# Reshaping an antibody interface against a pyrin domain

The target is a pyrin domain-containing protein from Catarrhini (Old World monkeys and apes), and the sequence used here may represent just one domain of it.

Target sequence: MTSPQLEWTLQTLLEQLNEDELKSFKSLLRALPLEDVLQQTRWSEVEEADGKKLAEILIHTSSENWIRSATVTVLEEMNLTELCKMAKAEMLVRPPP

The binder is an antibody Fv with a heavy chain (HC) and a light chain (LC), each numbered sequentially rather than by an antibody scheme.

Starting design: VH: QVQLVQSGAEVKKPGSSVKVSCKASGGSISNFKVSWVRQAPGQGLEWMGWIRASSGNTNYAQKFQGRVIITADESSNTAYMELNSLKSEDTAVYYCAKEPSILAIVKGELNDKDRDIWGQGTMVTVSS VL: DIVLTQTPLSLPVSLGDQASISCRSSQSHVDILSVPFRHWYLQKPGQSPKLLIYKTSNRASGVPDRFSGSGSGTDFTLKISRVEAEDLGVYFCSQEFFRSPLTFGAGTKLELK

Computed backbone of the complex, before any changes:
């Protein structure tokens, strides 16, 4: 999966969140160990971001492996089972055996 | 409010297995993680693992990996913990617990509906 | 593996005393998705454990304000400003991660002198 394809997939998932769900997603995301560039990002930009902008921020600040793991983890913790299942299927993250 | 009611006390021989049930009422086990924690007589708390019933995902403490199986049946609103190859050291009270909402913890907004709820405990005695 | 070292293991008090219980995390291992949450539980005699303080300093619902929690680095502390009879029991510190194991300290028994 290429970075543009991952960004589109992430945007599509995040745009299915309503306003309260997106806020919750951001709160849980902030509680994760963030990669260095994302740590340096002004969090007000994340708080103001819609799904498209958030996907853009994450792609430019974080590794693809971190994005895949974090997205699945946060959706699972939010009990968004169908979105979590979709994220697992569409991001195709396979840790090495 | 969620309540967790556990199965009754058990007396087991070494080498056997035990399966403790944890039935929820007042809420669905699909909405939270269920942890299992044991306490040997006069000892501290020892976390064994959790299950998220909605996904079937489990996480086991390293000490119990390979001996513990945690399951859930959403249709009966019941979680289970099975411990195999019992030894006398496994004599303990076994608790199930609804884990508090991690989202509520992160936000600093843990209310009565999101807090931990514990079962009454199940005494399992392993004796020869 | 994470180890939580609780001190003291036994804390004899008189009613009205201030009590202080410390916990130190060995937290030298952190994966990319792990954020430790640090809590205190109380187990009163004959009862199941119950969350008392979550995320270092937040009181759970119904917990009196004589209980306070604080922390810095790998150390976190529970204080009781004026011990009451209902506060007696065993206090456990705990740590959990977003995706990883919950860990408990060995416990501190708060008991009458």

The site is mostly helical. It combines a hydrophobic surface, including target L28, A31, L32, P33 and W66, with a polar stretch around target T73, E76, E77, N79 and T81. At the start, CDR-H1 and CDR-H2 make polar contacts, while CDR-H3, CDR-L1 and CDR-L3 supply the packing.

Every structure here is predicted, and every change in binding is a computational model's assessment rather than a measurement. Each step modifies the parent, meaning the best design so far, and is compared with it.

## Step 1: HC P100L

HC P100, in CDR-H3, has no stable contact with the target. With leucine in its place, predicted binding is stronger, and the variant becomes the parent. Leucine makes no lasting contact either, although LC L33 now rests against target T73. Removing proline's backbone constraint may help the loop settle, but the contacts offer no direct explanation.

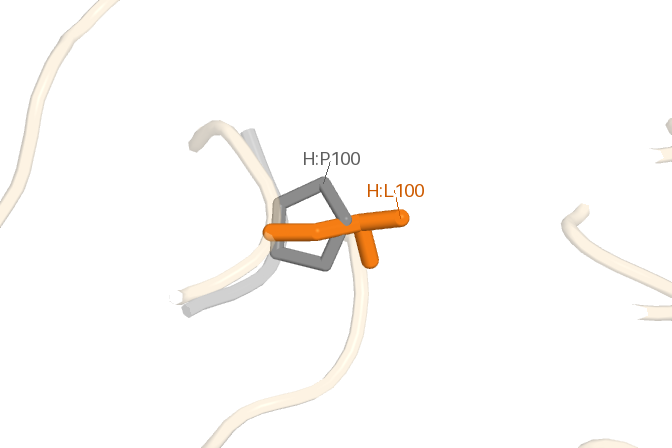
HC P100L, with the old side chain gray and the new one orange; target residues, blue in the close-ups, are too distant to appear here. Only one of the repeated predictions is pictured each time, with dashes for its possible hydrogen bonds; only those that persist from model to model count as bonds in the text.

## Step 2: HC N57D / LC E96Q

HC N57 in CDR-H2 hydrogen-bonds to target E76, while LC E96 in CDR-L3 has no regular partner on the target. The modelled interaction gets much stronger, and both replacements are carried forward.

The contacts do not explain the gain. HC D57 puts a negative charge near target E76, and LC L33 loses its packing against target L32 and T73. Neutralizing LC E96 might suit a site bearing acidic residues, but neither replacement is tested alone.

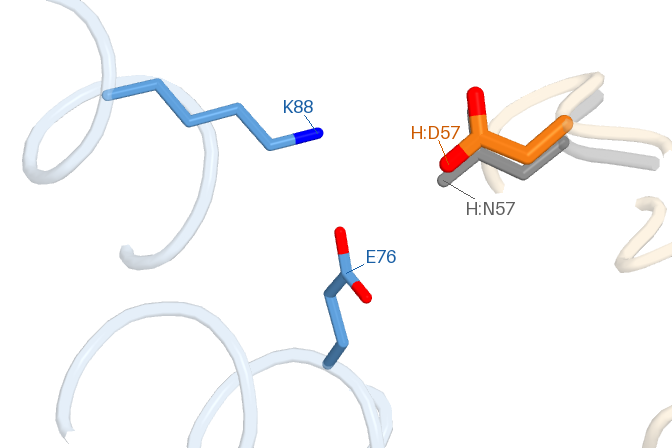
HC N57D, shown with target E76 and K88.

## Step 3: HC L103Y / LC F37L

HC L103 in CDR-H3 lies against target S24 and L28, and LC F37 in CDR-L1 grazes target A31. This pair ranks far worse, so the parent stays. The variant cannot be placed reliably on the target. Tyrosine may be too bulky, or the light chain may need its aromatic ring, but both ideas are conjecture.

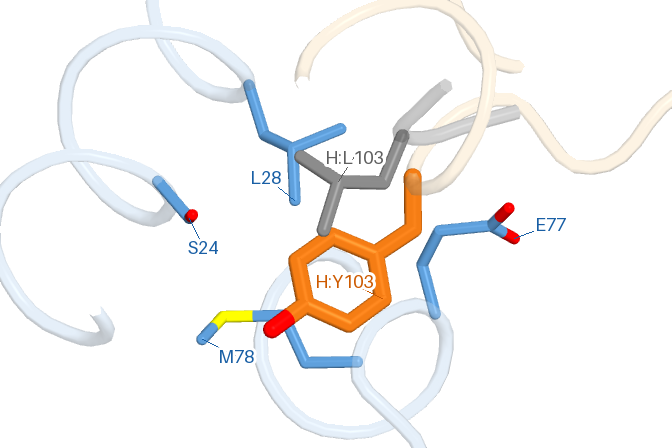
HC L103Y amid target S24, L28, E77 and M78.

## Step 4: HC S55G / LC I32V

HC S55 in CDR-H2 only brushes target T81. LC I32 in CDR-L1 nestles among target L32, P33, W66, S69, A70 and T73. Computed binding goes down, and the pair is dropped.

Glycine keeps the faint contact with target T81, but valine retains only a light touch on target P33. Hydrogen bonds to target N79 from HC S54 and the HC S30 backbone give way to one from the HC N31 backbone. Lost hydrophobic packing is a plausible cause, though a more flexible CDR-H2 could contribute.

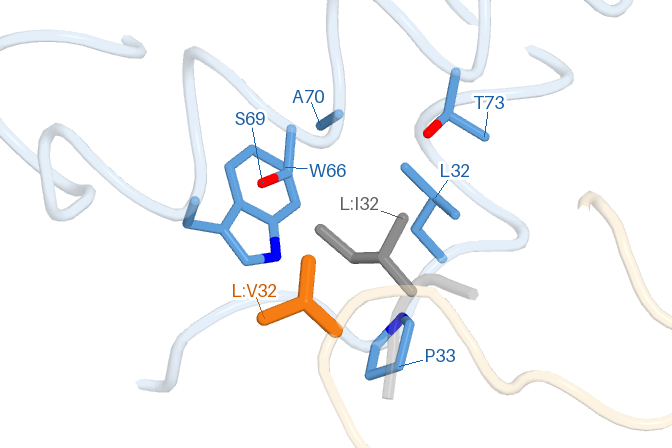
LC I32V with target L32, P33, W66, S69, A70 and T73.

## Step 5: HC I102V

HC I102 in CDR-H3 presses against target E77 and also forms a backbone hydrogen bond to it. Shortening it to valine is computed to be unfavorable, so isoleucine stays. Both interactions survive, which suggests that the missing methyl group matters for how snugly the residue fits.

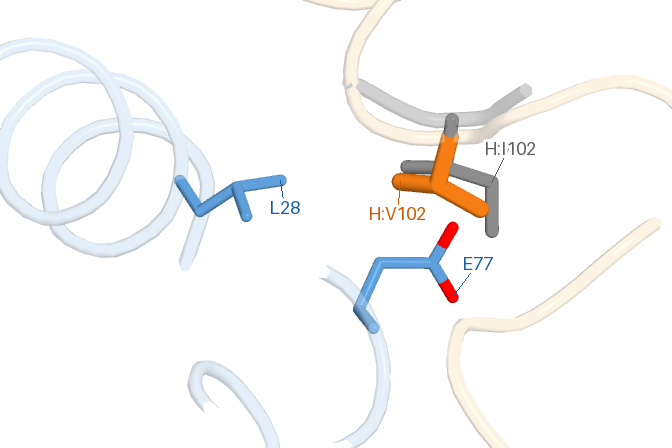
HC I102V beside target L28 and E77.

## Step 6: HC R52H/V106I

HC R52 in CDR-H2 forms a salt bridge with target E77 and hydrogen-bonds to target N79 and the backbone of target E76. HC V106 in CDR-H3 sits against target S27 and A31. Predicted binding is much weaker, and neither replacement is kept.

Histidine preserves only the bond to target N79, while isoleucine shifts onto target L28 and A31. The neighboring hydrogen bonds rearrange as in step 4. Losing arginine's reach and charge probably hurts, although the extra bulk at HC 106 may share the blame.

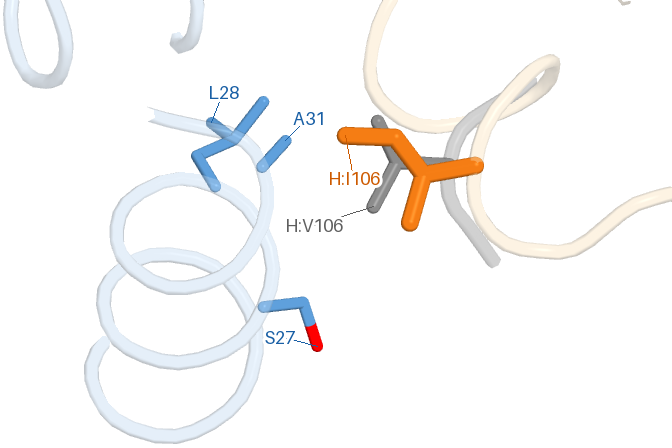
HC V106I facing target S27, L28 and A31.

## Step 7: HC I102Y / LC I32F

Aromatic rings replace HC I102, which lies on target E77, and LC I32, which fills the patch between target P33, W66 and T73. The variant ranks far below the parent and is set aside.

Tyrosine maintains the contacts with target E77, but phenylalanine finds no lasting hold. A new backbone hydrogen bond from HC L103 to target E77 and packing of LC F98 against target V74 do not compensate. Either ring may be a poor match for the space isoleucine occupies.

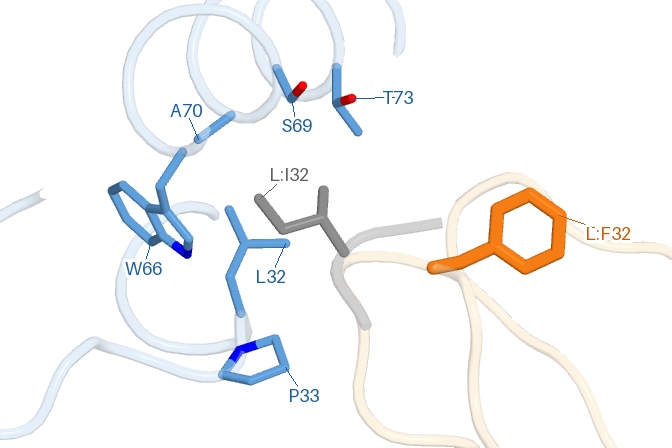
LC I32F, shown with target L32, P33, W66, S69, A70 and T73.

## Step 8: HC S54V / LC I32W

HC S54 in CDR-H2 hydrogen-bonds to target N79 and T81, and LC I32 spans the patch beside target W66. The modelled interaction gets weaker, leaving the parent in place.

Valine has no hydroxyl and merely skims serine's former partners. Tryptophan reaches target W66 and S69 but misses the rest of the patch. Both replacements give up contacts, so either could account for the decline.

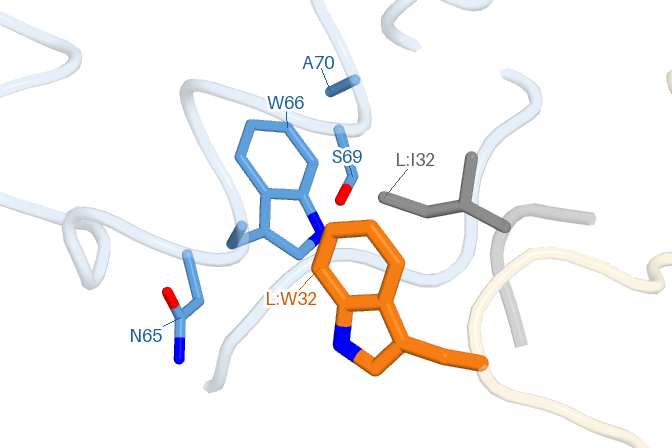
LC I32W near target N65, W66, S69 and A70, with the old binder superimposed on the new pose.

## Step 9: HC I102R

This replacement puts a positive charge where HC I102 meets the acidic target E77. Computed binding goes down sharply, and isoleucine is retained.

Arginine keeps the packing and backbone hydrogen bond and adds a salt bridge to target E77. However, HC R52 loses its own bridge to that residue and, along with HC K33, pairs with target E76, whose bridge to LC R99 disappears. The new charge appears to disrupt an existing network by competing for a partner already in use.

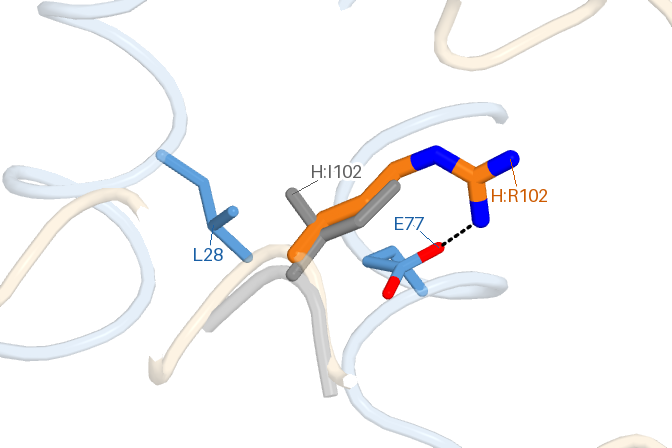
HC I102R next to target L28 and E77.

## Step 10: HC V106F

HC V106 rests on the small side chains of target S27 and A31. Phenylalanine here is computed to be highly unfavorable and is discarded. No dependable bound arrangement emerges, so its contacts are unknown. A reasonable inference is that the loop lies too close to the helix to admit a ring.

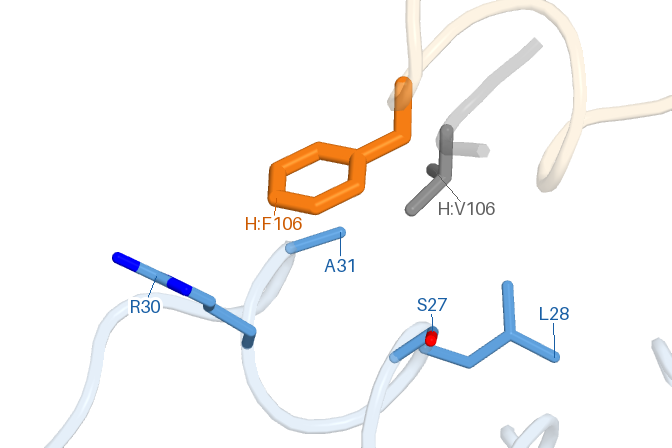
HC V106F with target S27, L28, R30 and A31.

## Step 11: LC I32L

LC I32, which touches target L32, P33, W66, S69, A70 and T73, is exchanged for its isomer. Predicted binding is essentially unchanged, and the parent keeps isoleucine. Leucine lets go of target P33 and T73 but holds the rest, so an aliphatic side chain of the same size seems sufficient in this setting.

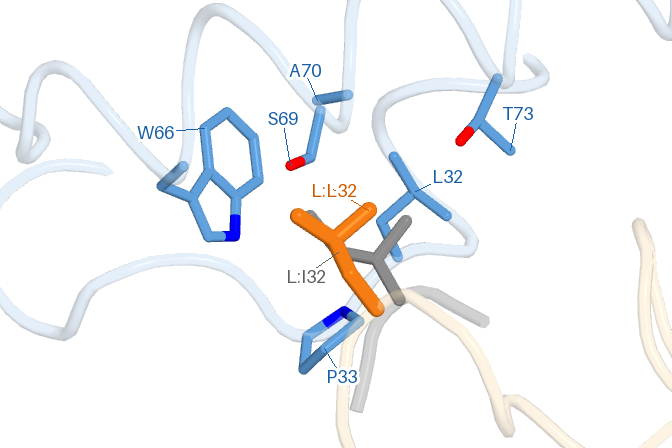
LC I32L among target L32, P33, W66, S69, A70 and T73.

## Step 12: LC V35I/F98L

LC V35 in CDR-L1 contacts target L32 and P33. LC F98 in CDR-L3 stretches across target L28, L32, T73 and E77. The modelled interaction gets far weaker, and the pair is not adopted.

Isoleucine keeps valine's partners, whereas leucine no longer reaches target L28. Elsewhere, HC L103 gains contact with target M78. The phenyl ring may be needed to span the middle of the site, though crowding at LC 35 cannot be excluded.

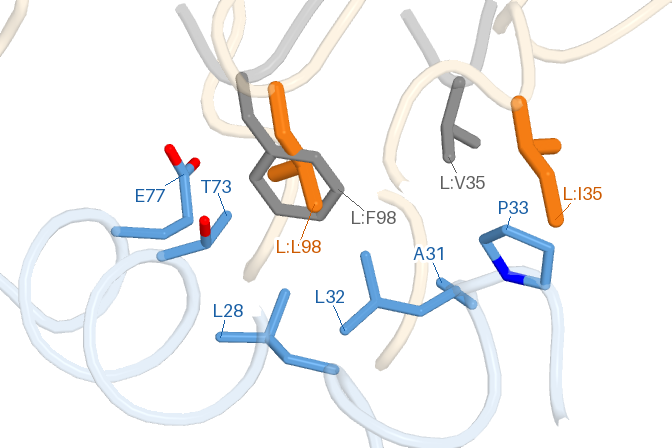
LC V35I/F98L with target L28, A31, L32, P33, T73 and E77.

## Step 13: HC L103T / LC L33A

HC L103 leans on target S24 and L28, while LC L33 in CDR-L1 just reaches target T73. Computed binding goes up, and this variant becomes the parent.

Threonine stays against target L28, and alanine makes no persistent contact. HC K107 now packs against target S24 and hydrogen-bonds to it. A smaller residue at HC 103 may make room for that lysine, which would also fit the result with tyrosine in step 3. Trimming LC L33 could contribute as well.

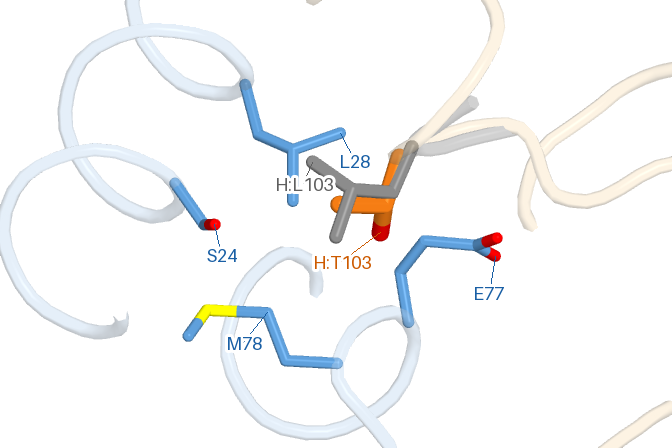
HC L103T amid target S24, L28, E77 and M78.

## Step 14: LC I32L/R99S

In this parent, LC I32 touches target P33, W66, S69, A70 and T73, and LC R99 in CDR-L3 hydrogen-bonds to target T73. The combination ranks much worse and is dropped.

The predicted complex is too uncertain to interpret. Because LC I32L is neutral in step 11, suspicion falls on the loss of arginine's length and charge. The parent has changed since then, however, so LC R99S is not cleanly isolated.

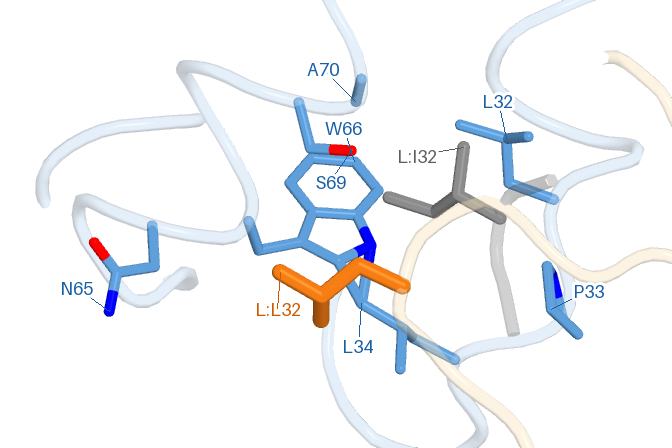
LC I32L near target L32, P33, L34, N65, W66, S69 and A70.

## Step 15: HC I102H

HC I102 still meets target E77 through packing and a backbone hydrogen bond. With histidine, predicted binding is far weaker, so the parent stands.

Those local contacts persist, but the binder shifts. CDR-L1 gains hydrogen bonds to target R30 and L32, while HC R52 loses its bond to target N79, HC K107 loses its bond to target S24, and HC T103 leaves target L28. The polar ring seems to fit only at the expense of the wider interface.

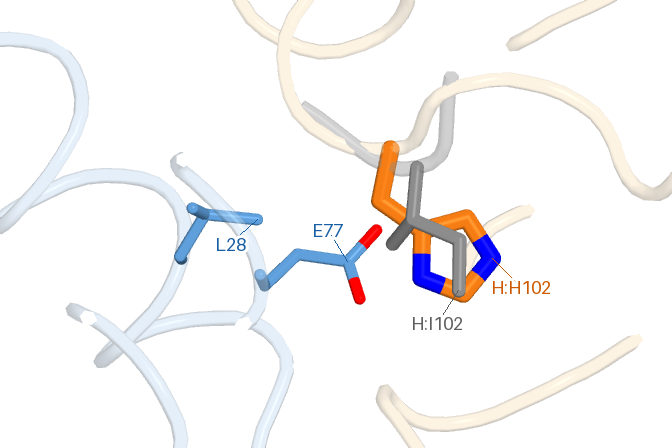
HC I102H beside target L28 and E77.

## Step 16: HC R52Q

HC R52 ties together target E76, E77 and N79, with a salt bridge to the middle residue. Neutral glutamine is computed to be strongly unfavorable, and arginine remains.

Glutamine holds only the hydrogen bond to target N79, as histidine does in step 6. HC K33 picks up a salt bridge to target E77, but HC I102 and LC R99 lose their hydrogen bonds to the target. This single replacement supports the idea that a long, positive side chain organizes the polar region.

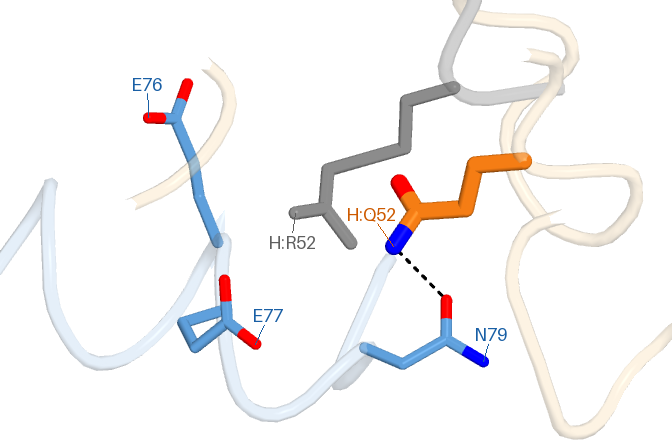
HC R52Q facing target E76, E77 and N79.

## Step 17: LC D31I/F37W

Within CDR-L1, LC D31 lightly touches target P33, and LC F37 lies against target A31. Computed binding goes down steeply, and neither replacement is kept. The model finds no trustworthy placement, so contacts cannot explain the result. Tryptophan might crowd the interface, or removing aspartate might alter the loop's shape.

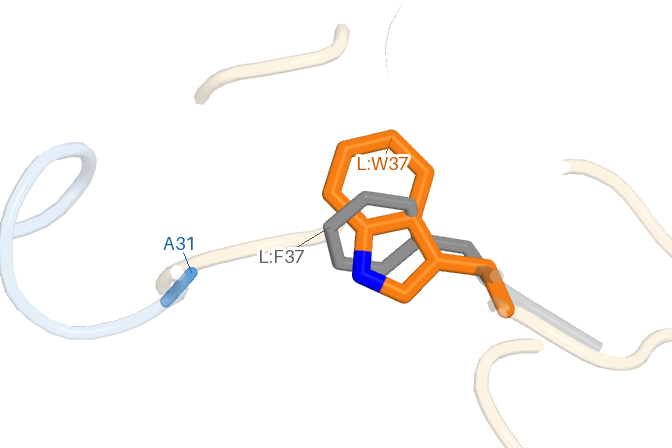
LC F37W beside target A31, with the variant superimposed on the parent's pose.

## The resulting design

The best design is the one from step 13. It carries HC N57D/P100L/L103T and LC L33A/E96Q, ranks far better than the start, and has a confidently predicted interface.

Final design: VH: QVQLVQSGAEVKKPGSSVKVSCKASGGSISNFKVSWVRQAPGQGLEWMGWIRASSGDTNYAQKFQGRVIITADESSNTAYMELNSLKSEDTAVYYCAKELSITAIVKGELNDKDRDIWGQGTMVTVSS VL: DIVLTQTPLSLPVSLGDQASISCRSSQSHVDIASVPFRHWYLQKPGQSPKLLIYKTSNRASGVPDRFSGSGSGTDFTLKISRVEAEDLGVYFCSQQFFRSPLTFGAGTKLELK

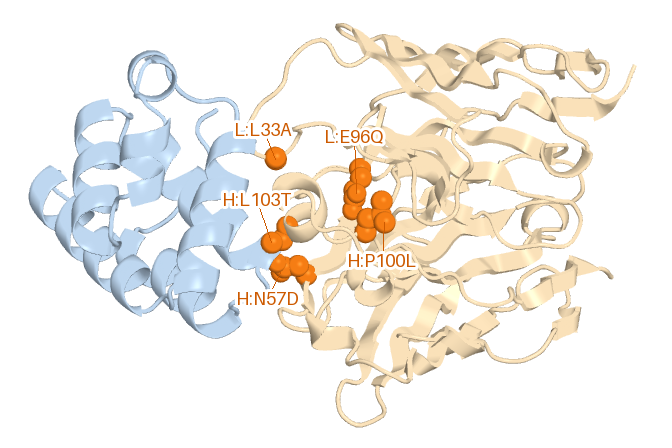
The whole final complex, with the target pale blue, the binder pale orange and side chains that differ from the start as orange spheres.

## What this target wants from a binder

On the polar side, the predictions favor arginine at HC 52 to engage target E76, E77 and N79, supported by hydrogen bonds from HC S54 and the HC N31 backbone. Against target E77 they prefer isoleucine at HC 102 to valine, arginine or histidine.

On the hydrophobic side, they favor a medium aliphatic residue at LC 32 near target W66 and a compact valine at HC 106. Paired replacements suggest, less firmly, keeping LC F98 across the middle of the site, LC R99 at target T73, and LC V35 and F37 along target A31 to P33.

The computed gains come from around these anchors: leucine at HC 100, the pair HC D57 and LC Q96, and the smaller pair HC T103 and LC A33, which comes with HC K107 reaching target S24. The predictions argue against putting rings where aliphatic residues already fit, shortening the main contact residues, or adding a charge that competes with an established salt bridge.